Tuning a nanobody against a bacterial DUF59 protein

The target was a bacterial DUF59 domain-containing protein.

Target sequence: MNRGAPGQAGAAPAEKSESSGPDLSKLPKDEQGNPRDLTVPEAKQLKEGVIDCLRTIYDPEIPVNVYELGLIYNVSVGMKGEVHVKMTLTSPACPVAGTLPGEVEHKIKQLEHVTSAKVELVWSPQWTKDMMSEAAKLELNVF

Starting nanobody, numbered sequentially along the chain: QVQLQESGGGLVQPGGSLRLSCAASGTDVSTRFMGWYRQAPGKERELVASIFLNGSTKYAESVEGRFTISRDNVKNTLYLQMNSLKPEDTAMYYCRDIISDSWGQGTQVTVSS

Here is the predicted structure of the unmutated complex.
Amino acid sequence: MNRGAPGQAGAAPAEKSESSGPDLSKLPKDEQGNPRDLTVPEAKQLKEGVIDCLRTIYDPEIPVNVYELGLIYNVSVGMKGEVHVKMTLTSPACPVAGTLPGEVEHKIKQLEHVTSAKVELVWSPQWTKDMMSEAAKLELNVF
Amino acid sequence: QVQLQESGGGLVQPGGSLRLSCAASGTDVSTRFMGWYRQAPGKERELVASIFLNGSTKYAESVEGRFTISRDNVKNTLYLQMNSLKPEDTAMYYCRDIISDSWGQGTQVTVSS
């Protein structure tokens, strides 16, 4: 059993009890081995990690990750590792409306120090091509 | 709680420049969908410029090429650089966190000789 053990033995699916509050066992531990809140720098680092995670998730119709595509409207990280993401889709008729938010939520939950993750699908403002990053606009023009 | 405070408005002659600032607290401007809006007397409030989380920007056609939206992560501040100002730019200018629908109090810009 691992409390300071190497390896991510607990990396297996830890979302079995996601109907409850945050899993505080994911927080860093103090000198006494108790979970402690994130510091402000640690929360900023976690937010950056969330954004990096979002860059690994692709829209199934457009070969651009959801972050560069402009689908992510807000990323919030709390001091107890709670992550909230507001996102949209390229259209309301997108066939992945029922599954992509869950995929995003699931991947974010796997990140170190994330105690809970919630993804909210929003439709306002409506997504437009202008929300894509310049890199994404260039990539789509050549592919 | 998100609070937004605009400053930098004033009276300027046509062709002049102003830089508006929006100091934010309770949020991180660098990772928010932010915008500048304006409202002239008797008109509806309109989007002037916006900056998205990934850094992309959008401008109203009437200001493109003259205005530049930017942000400073260290000061947690959103800016609107306004060059080549025209009388029709006269309005109350507002900073907005678009997703949370949080607004500042506004700063008046008046372009008149």

All structures here were modeled, so every effect on binding is a prediction, not a measurement.

The first round changed Ser56Ala in the nanobody's CDR2, which was predicted to stabilize the complex greatly. Serine had hydrogen bonded to the backbone of target Asp130 and Met131, whereas alanine simply rested against Met131. A hydroxyl must shed water to bind, and those bonds may not have repaid that cost. Ala56 was carried forward.

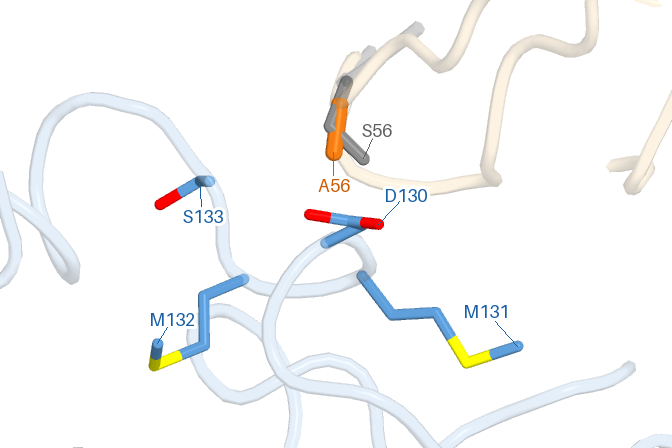
Ser56Ala beside target Asp130 and Met131, with the old side chain in gray, the new one in orange and target residues in blue. In every panel, a dashed line is a polar contact in that particular model; only those that persist from model to model count as bonds in the text.

Phe33Val, in CDR1, was expected to make little difference. The ring had lain against target Pro125 and Met131, and valine met Tyr73 instead. Binder Thr31 gained hydrogen bonds to target Val75, while binder Phe52 lost touch with target Gly70. The gains and losses seemed to cancel, and Phe33 stayed.

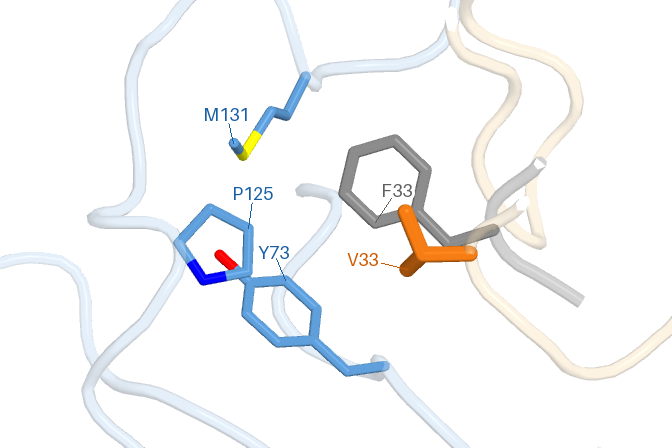
Phe33Val near target Tyr73, Pro125 and Met131.

Next came Phe52Tyr in CDR2, predicted to destabilize the complex severely. Phenylalanine had touched target Gly70, Ile72, Tyr73 and Met131, but tyrosine kept only Met131. Perhaps the rigid ring could not fit an added hydroxyl without shifting off this patch. The change was dropped.

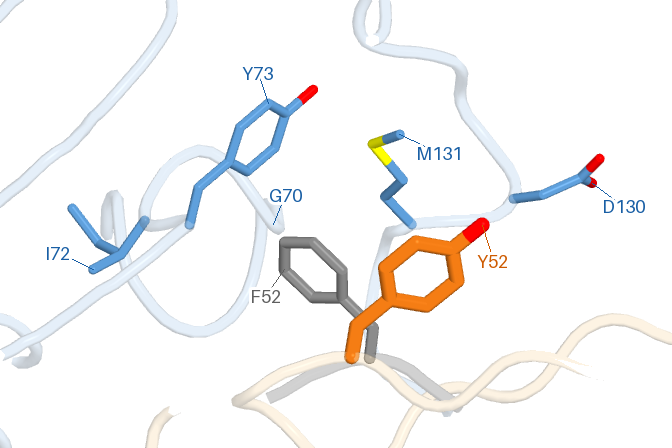
Phe52Tyr among target Gly70, Ile72, Tyr73 and Met131.

Arg32His, in CDR1, was expected to help. Arginine had only grazed target Asn74, whereas histidine settled against Asn74 and Ser76 and hydrogen bonded to Ser76. Binder Thr31 also traded its hydrogen bond with target Lys47 for bonds to the backbone of Val75. The compact polar ring probably let the loop sit closer to this target strand, and His32 joined the best design so far.

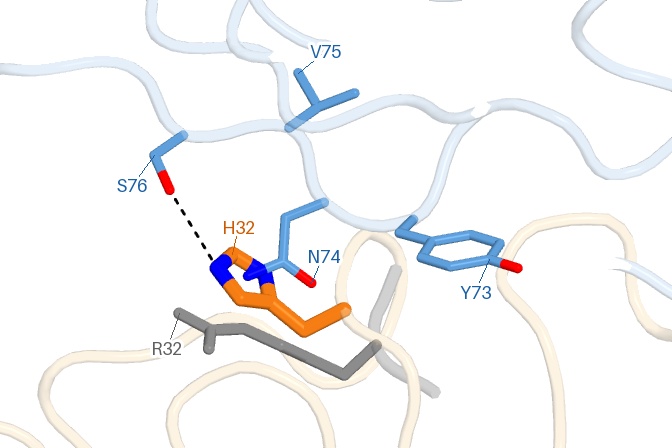
Arg32His along target Asn74, Val75 and Ser76.

In CDR3, Ser100Asp was predicted to stabilize the complex. Serine had no lasting contact with the target, but aspartate formed a salt bridge with Lys86 and a hydrogen bond with Asn74. Binder His32 also gained hydrogen bonds to target Asn74 and the Val75 backbone. A negative charge beside the lysine was the likely benefit, and Asp100 was kept.

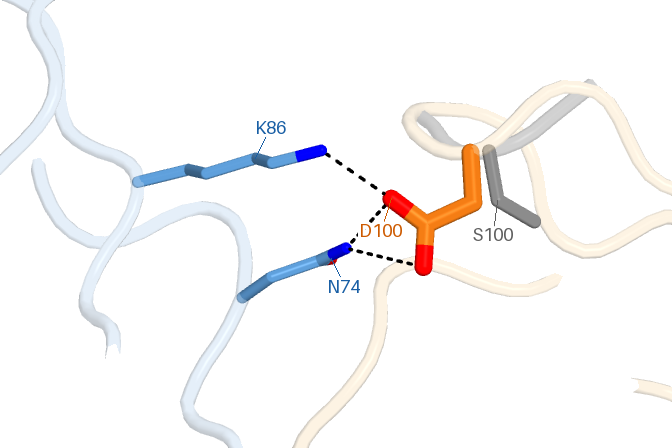
Ser100Asp beside target Asn74 and Lys86.

Leu53Trp, in CDR2, was expected to hurt badly. Leucine had nestled among target Tyr67, Ile72, Tyr73 and Asn74, with a backbone hydrogen bond to Tyr67. Tryptophan reached target Ile51, Leu54 and Val75 and bonded to the Ile72 backbone, but gave up Tyr73, Asn74 and the bond to Tyr67. Its bulk probably unseated the loop despite the new contacts, so leucine remained.

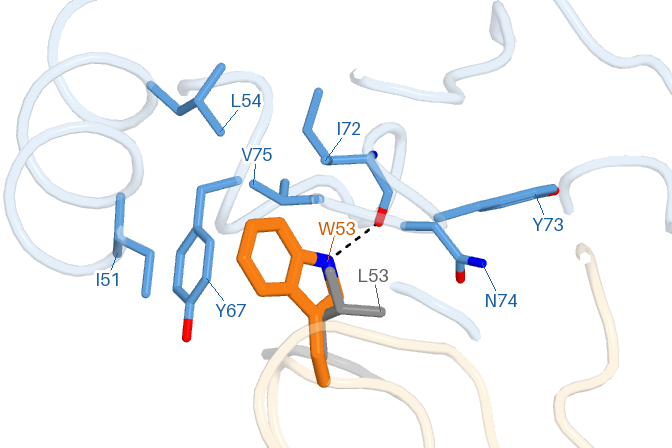
Leu53Trp among target Ile51, Leu54, Tyr67, Ile72, Tyr73, Asn74 and Val75.

With Phe33Ile, the complex was predicted to be about as stable as before. Isoleucine preserved the backbone hydrogen bond to target Tyr73 and leaned on that residue, but lost the contact with Pro125 and the backbone bond to Asn74. As with valine, one hydrophobic contact seemed able to replace another. The change was not adopted.

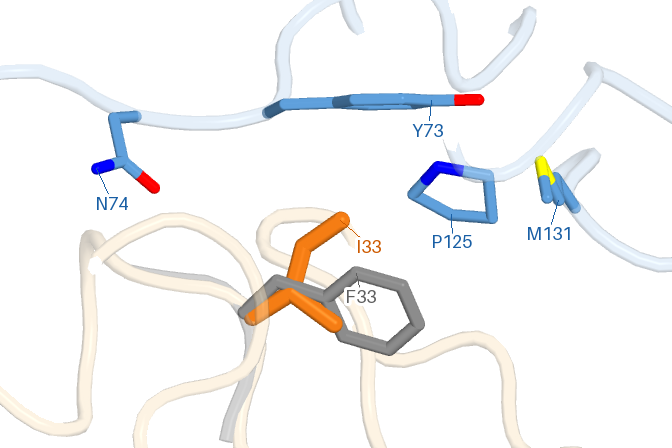
Phe33Ile near target Tyr73, Asn74 and Pro125.

His32Asn was predicted to destabilize the complex. Asparagine still hydrogen bonded to target Asn74, but histidine's bonds to Ser76 and the Val75 backbone disappeared. Binder Thr31 also lost its bonds to target Val75 and returned to Lys47. Loosening the loop from the strand may have been the cost, and histidine stayed.

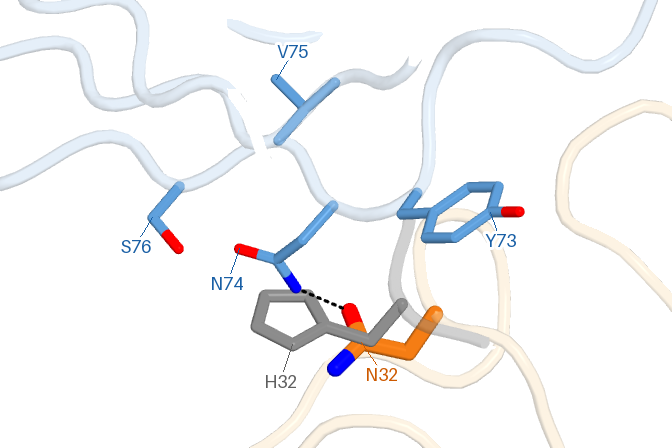
His32Asn along target Asn74, Val75 and Ser76.

The next change, Phe52Arg, was expected neither to help nor to hurt. Like tyrosine, arginine kept only target Met131, so losing the other contacts could not alone explain tyrosine's penalty. Flexibility may have spared arginine, or new contacts may have compensated, including binder Phe33 with target Tyr73 and binder Ile99 with target Lys86. Arginine was set aside.

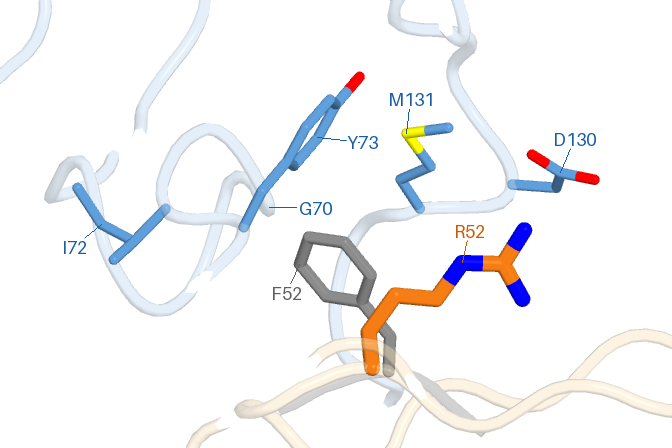
Phe52Arg among target Gly70, Ile72, Tyr73 and Met131.

Phe33Tyr left the predicted stability essentially unchanged. Tyrosine reproduced the backbone hydrogen bonds to target Tyr73 and Asn74 and the contact with Pro125. Its hydroxyl found no target partner and apparently did no harm, so Phe33 was retained.

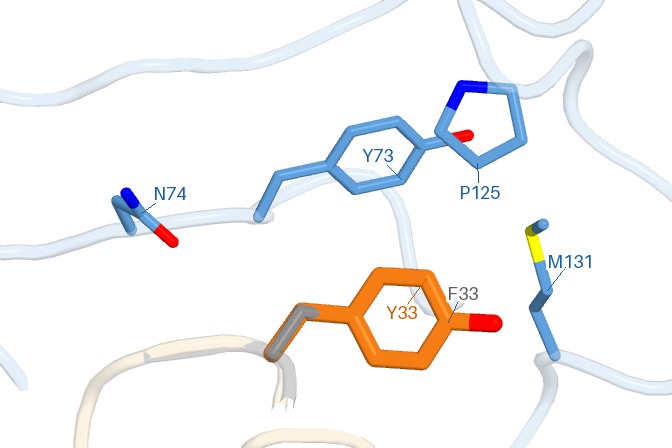
Phe33Tyr near target Tyr73, Asn74 and Pro125.

For Asn54Leu in the binder's CDR2, the expected effect was negligible. Asparagine had hydrogen bonded to the backbone of target Tyr67, Glu68 and Met131. Leucine could not do that, but it lay against Tyr67, Glu68 and Ser133. Filling the space with a similarly sized side chain seemed to offset the lost bonds. Asn54 stayed.

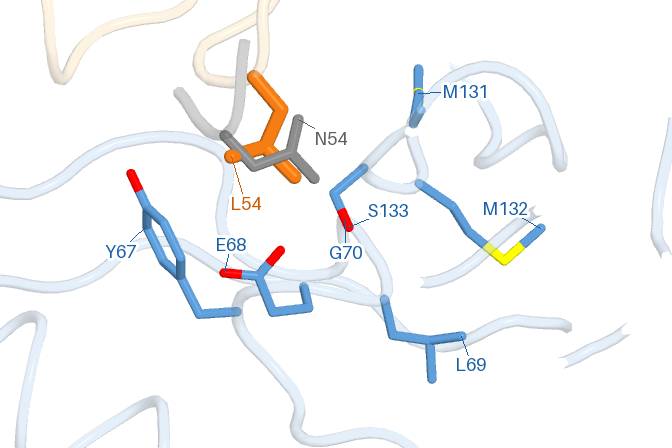
Asn54Leu between target Tyr67, Glu68, Met131 and Ser133.

His32Ser was predicted to leave the complex about as stable. Like asparagine, serine kept only the hydrogen bond to target Asn74, and binder Phe33 lost its backbone bonds as well. This time, however, binder Thr31 held on to target Val75 and added bonds to Lys47 and Asn74, which may explain why serine fared better than asparagine. Histidine remained in place.

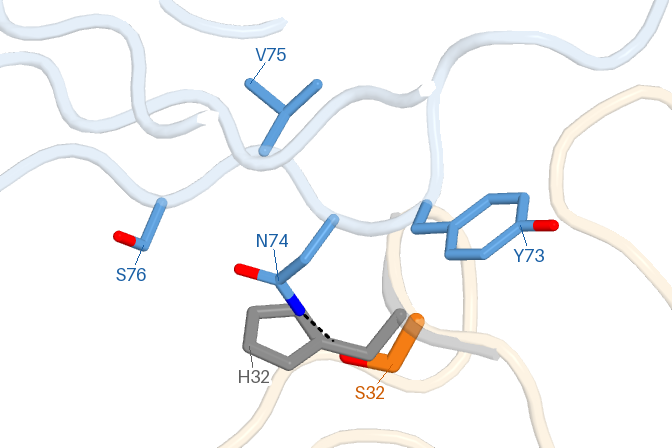
His32Ser along target Asn74, Val75 and Ser76.

Asn54Ser was expected to hurt. Serine only brushed target Tyr67, Met131 and Ser133, with none of asparagine's hydrogen bonds. Binder Leu53 also slipped from target Asn74, and binder Ala56 from target Met131. Given leucine's result, serine was probably too short either to bond or to fill the gap, and it was discarded.

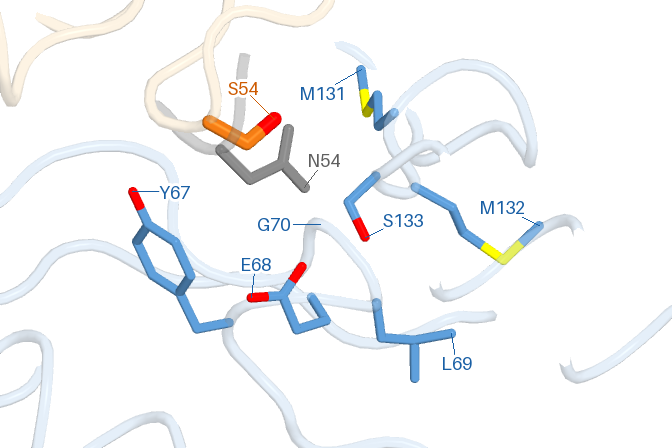
Asn54Ser between target Tyr67, Met131 and Ser133.

Phe52Leu was predicted to stabilize the complex. Leucine gave up target Ile72 but kept Gly70, Tyr73 and Met131. Around it, binder Phe33, Leu53 and Ile99 gained contacts with target Tyr73, Val75 and Lys86, respectively. A smaller hydrophobic side chain may have covered the patch while letting its neighbors settle. Leu52 became part of the best design so far.

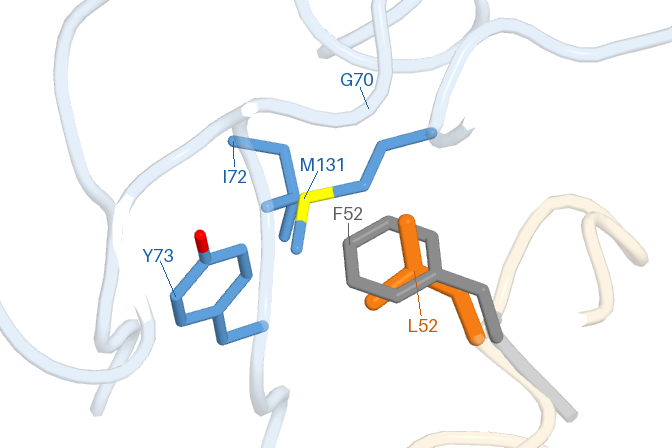
Phe52Leu among target Gly70, Ile72, Tyr73 and Met131.

From there, Leu52Met was expected to have no real effect. Methionine touched the same target residues, Gly70, Tyr73 and Met131, suggesting that either medium-sized hydrophobic side chain suited the site. Leucine was kept.

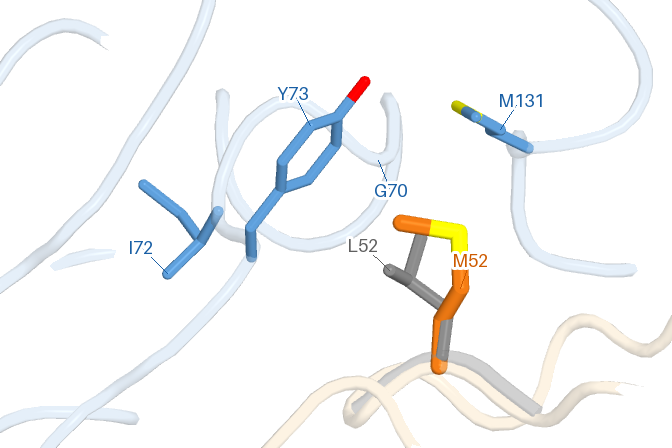
Leu52Met among target Gly70, Tyr73 and Met131.

Thr31Gly, in CDR1, barely moved the predicted stability. Glycine lost threonine's side-chain contacts with target Lys47 and Val75, but the backbone-to-backbone hydrogen bond with Val75 survived, and binder Ser30 bonded to target Lys47. The main chain seemed to matter more here than the side chain. Thr31 stayed.

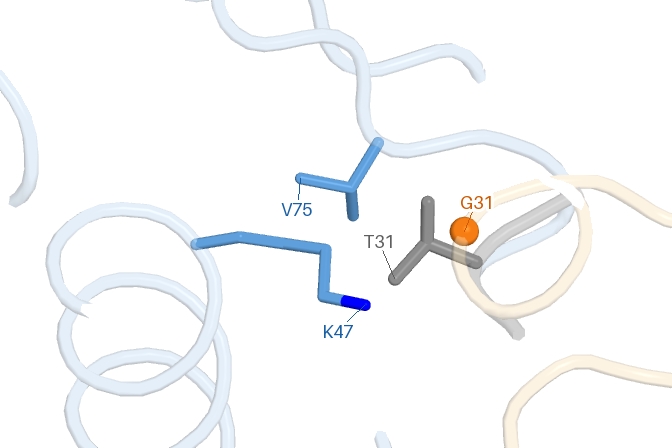
Thr31Gly beside target Lys47 and Val75.

Ile99Asp, in CDR3, was predicted to destabilize the complex. Isoleucine had rested against target Tyr73, Asn74 and Lys86. Aspartate still touched Tyr73 and made a backbone hydrogen bond to Lys86, but formed no salt bridge, and binder His32 lost its bond to target Asn74. A charge beside Asp100 was probably a poor replacement for hydrophobic cover, so Ile99 remained.

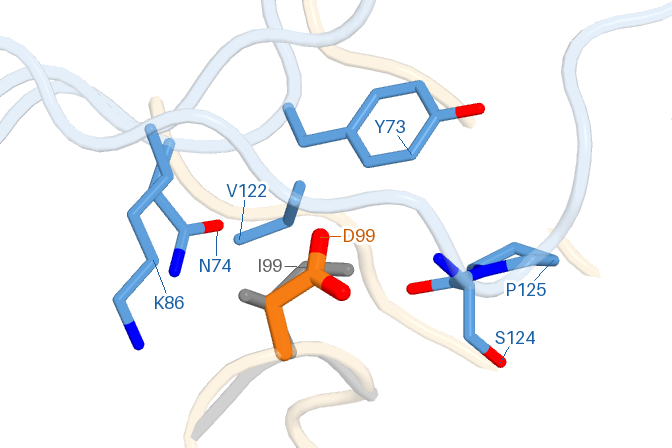
Ile99Asp near target Tyr73, Asn74 and Lys86.

The best design overall carried Arg32His, Phe52Leu, Ser56Ala and Ser100Asp. It was predicted to form a far more stable complex than the starting nanobody, with a confidently modeled interface.

Final sequence: QVQLQESGGGLVQPGGSLRLSCAASGTDVSTHFMGWYRQAPGKERELVASILLNGATKYAESVEGRFTISRDNVKNTLYLQMNSLKPEDTAMYYCRDIIDDSWGQGTQVTVSS

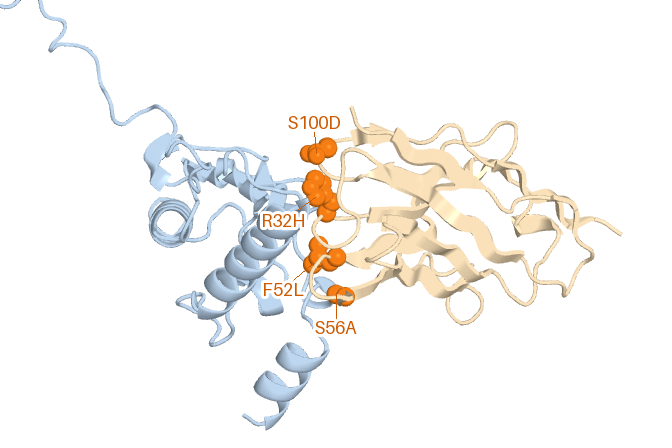
The whole final complex, with the target in pale blue, the binder in pale orange and side chains that differ from the start as orange spheres.

Against this target, the predictions favor a binder whose CDR1 backbone hydrogen bonds along the strand from Tyr73 to Val75. Histidine at binder position 32 adds polar contacts with target Asn74 and Ser76, although serine is tolerated. Position 33 accepts several hydrophobic or aromatic side chains, and position 31 can do without one. Binder Asp28 pairs with target Lys47 throughout the start and final models, but was never varied.

In CDR2, the predictions favor modest hydrophobic side chains: leucine or methionine at 52 against target Gly70, Tyr73 and Met131, leucine at 53 by target Tyr67 and Ile72, and alanine at 56 against target Met131. Position 54 seems to need enough length to reach target Tyr67 and Ser133, as asparagine and leucine do. In CDR3, they favor hydrophobic Ile99 beside an Asp100 that pairs with target Lys86. The binder residues to avoid are above all tyrosine at 52 and tryptophan at 53, followed by asparagine at 32, serine at 54 and aspartate at 99.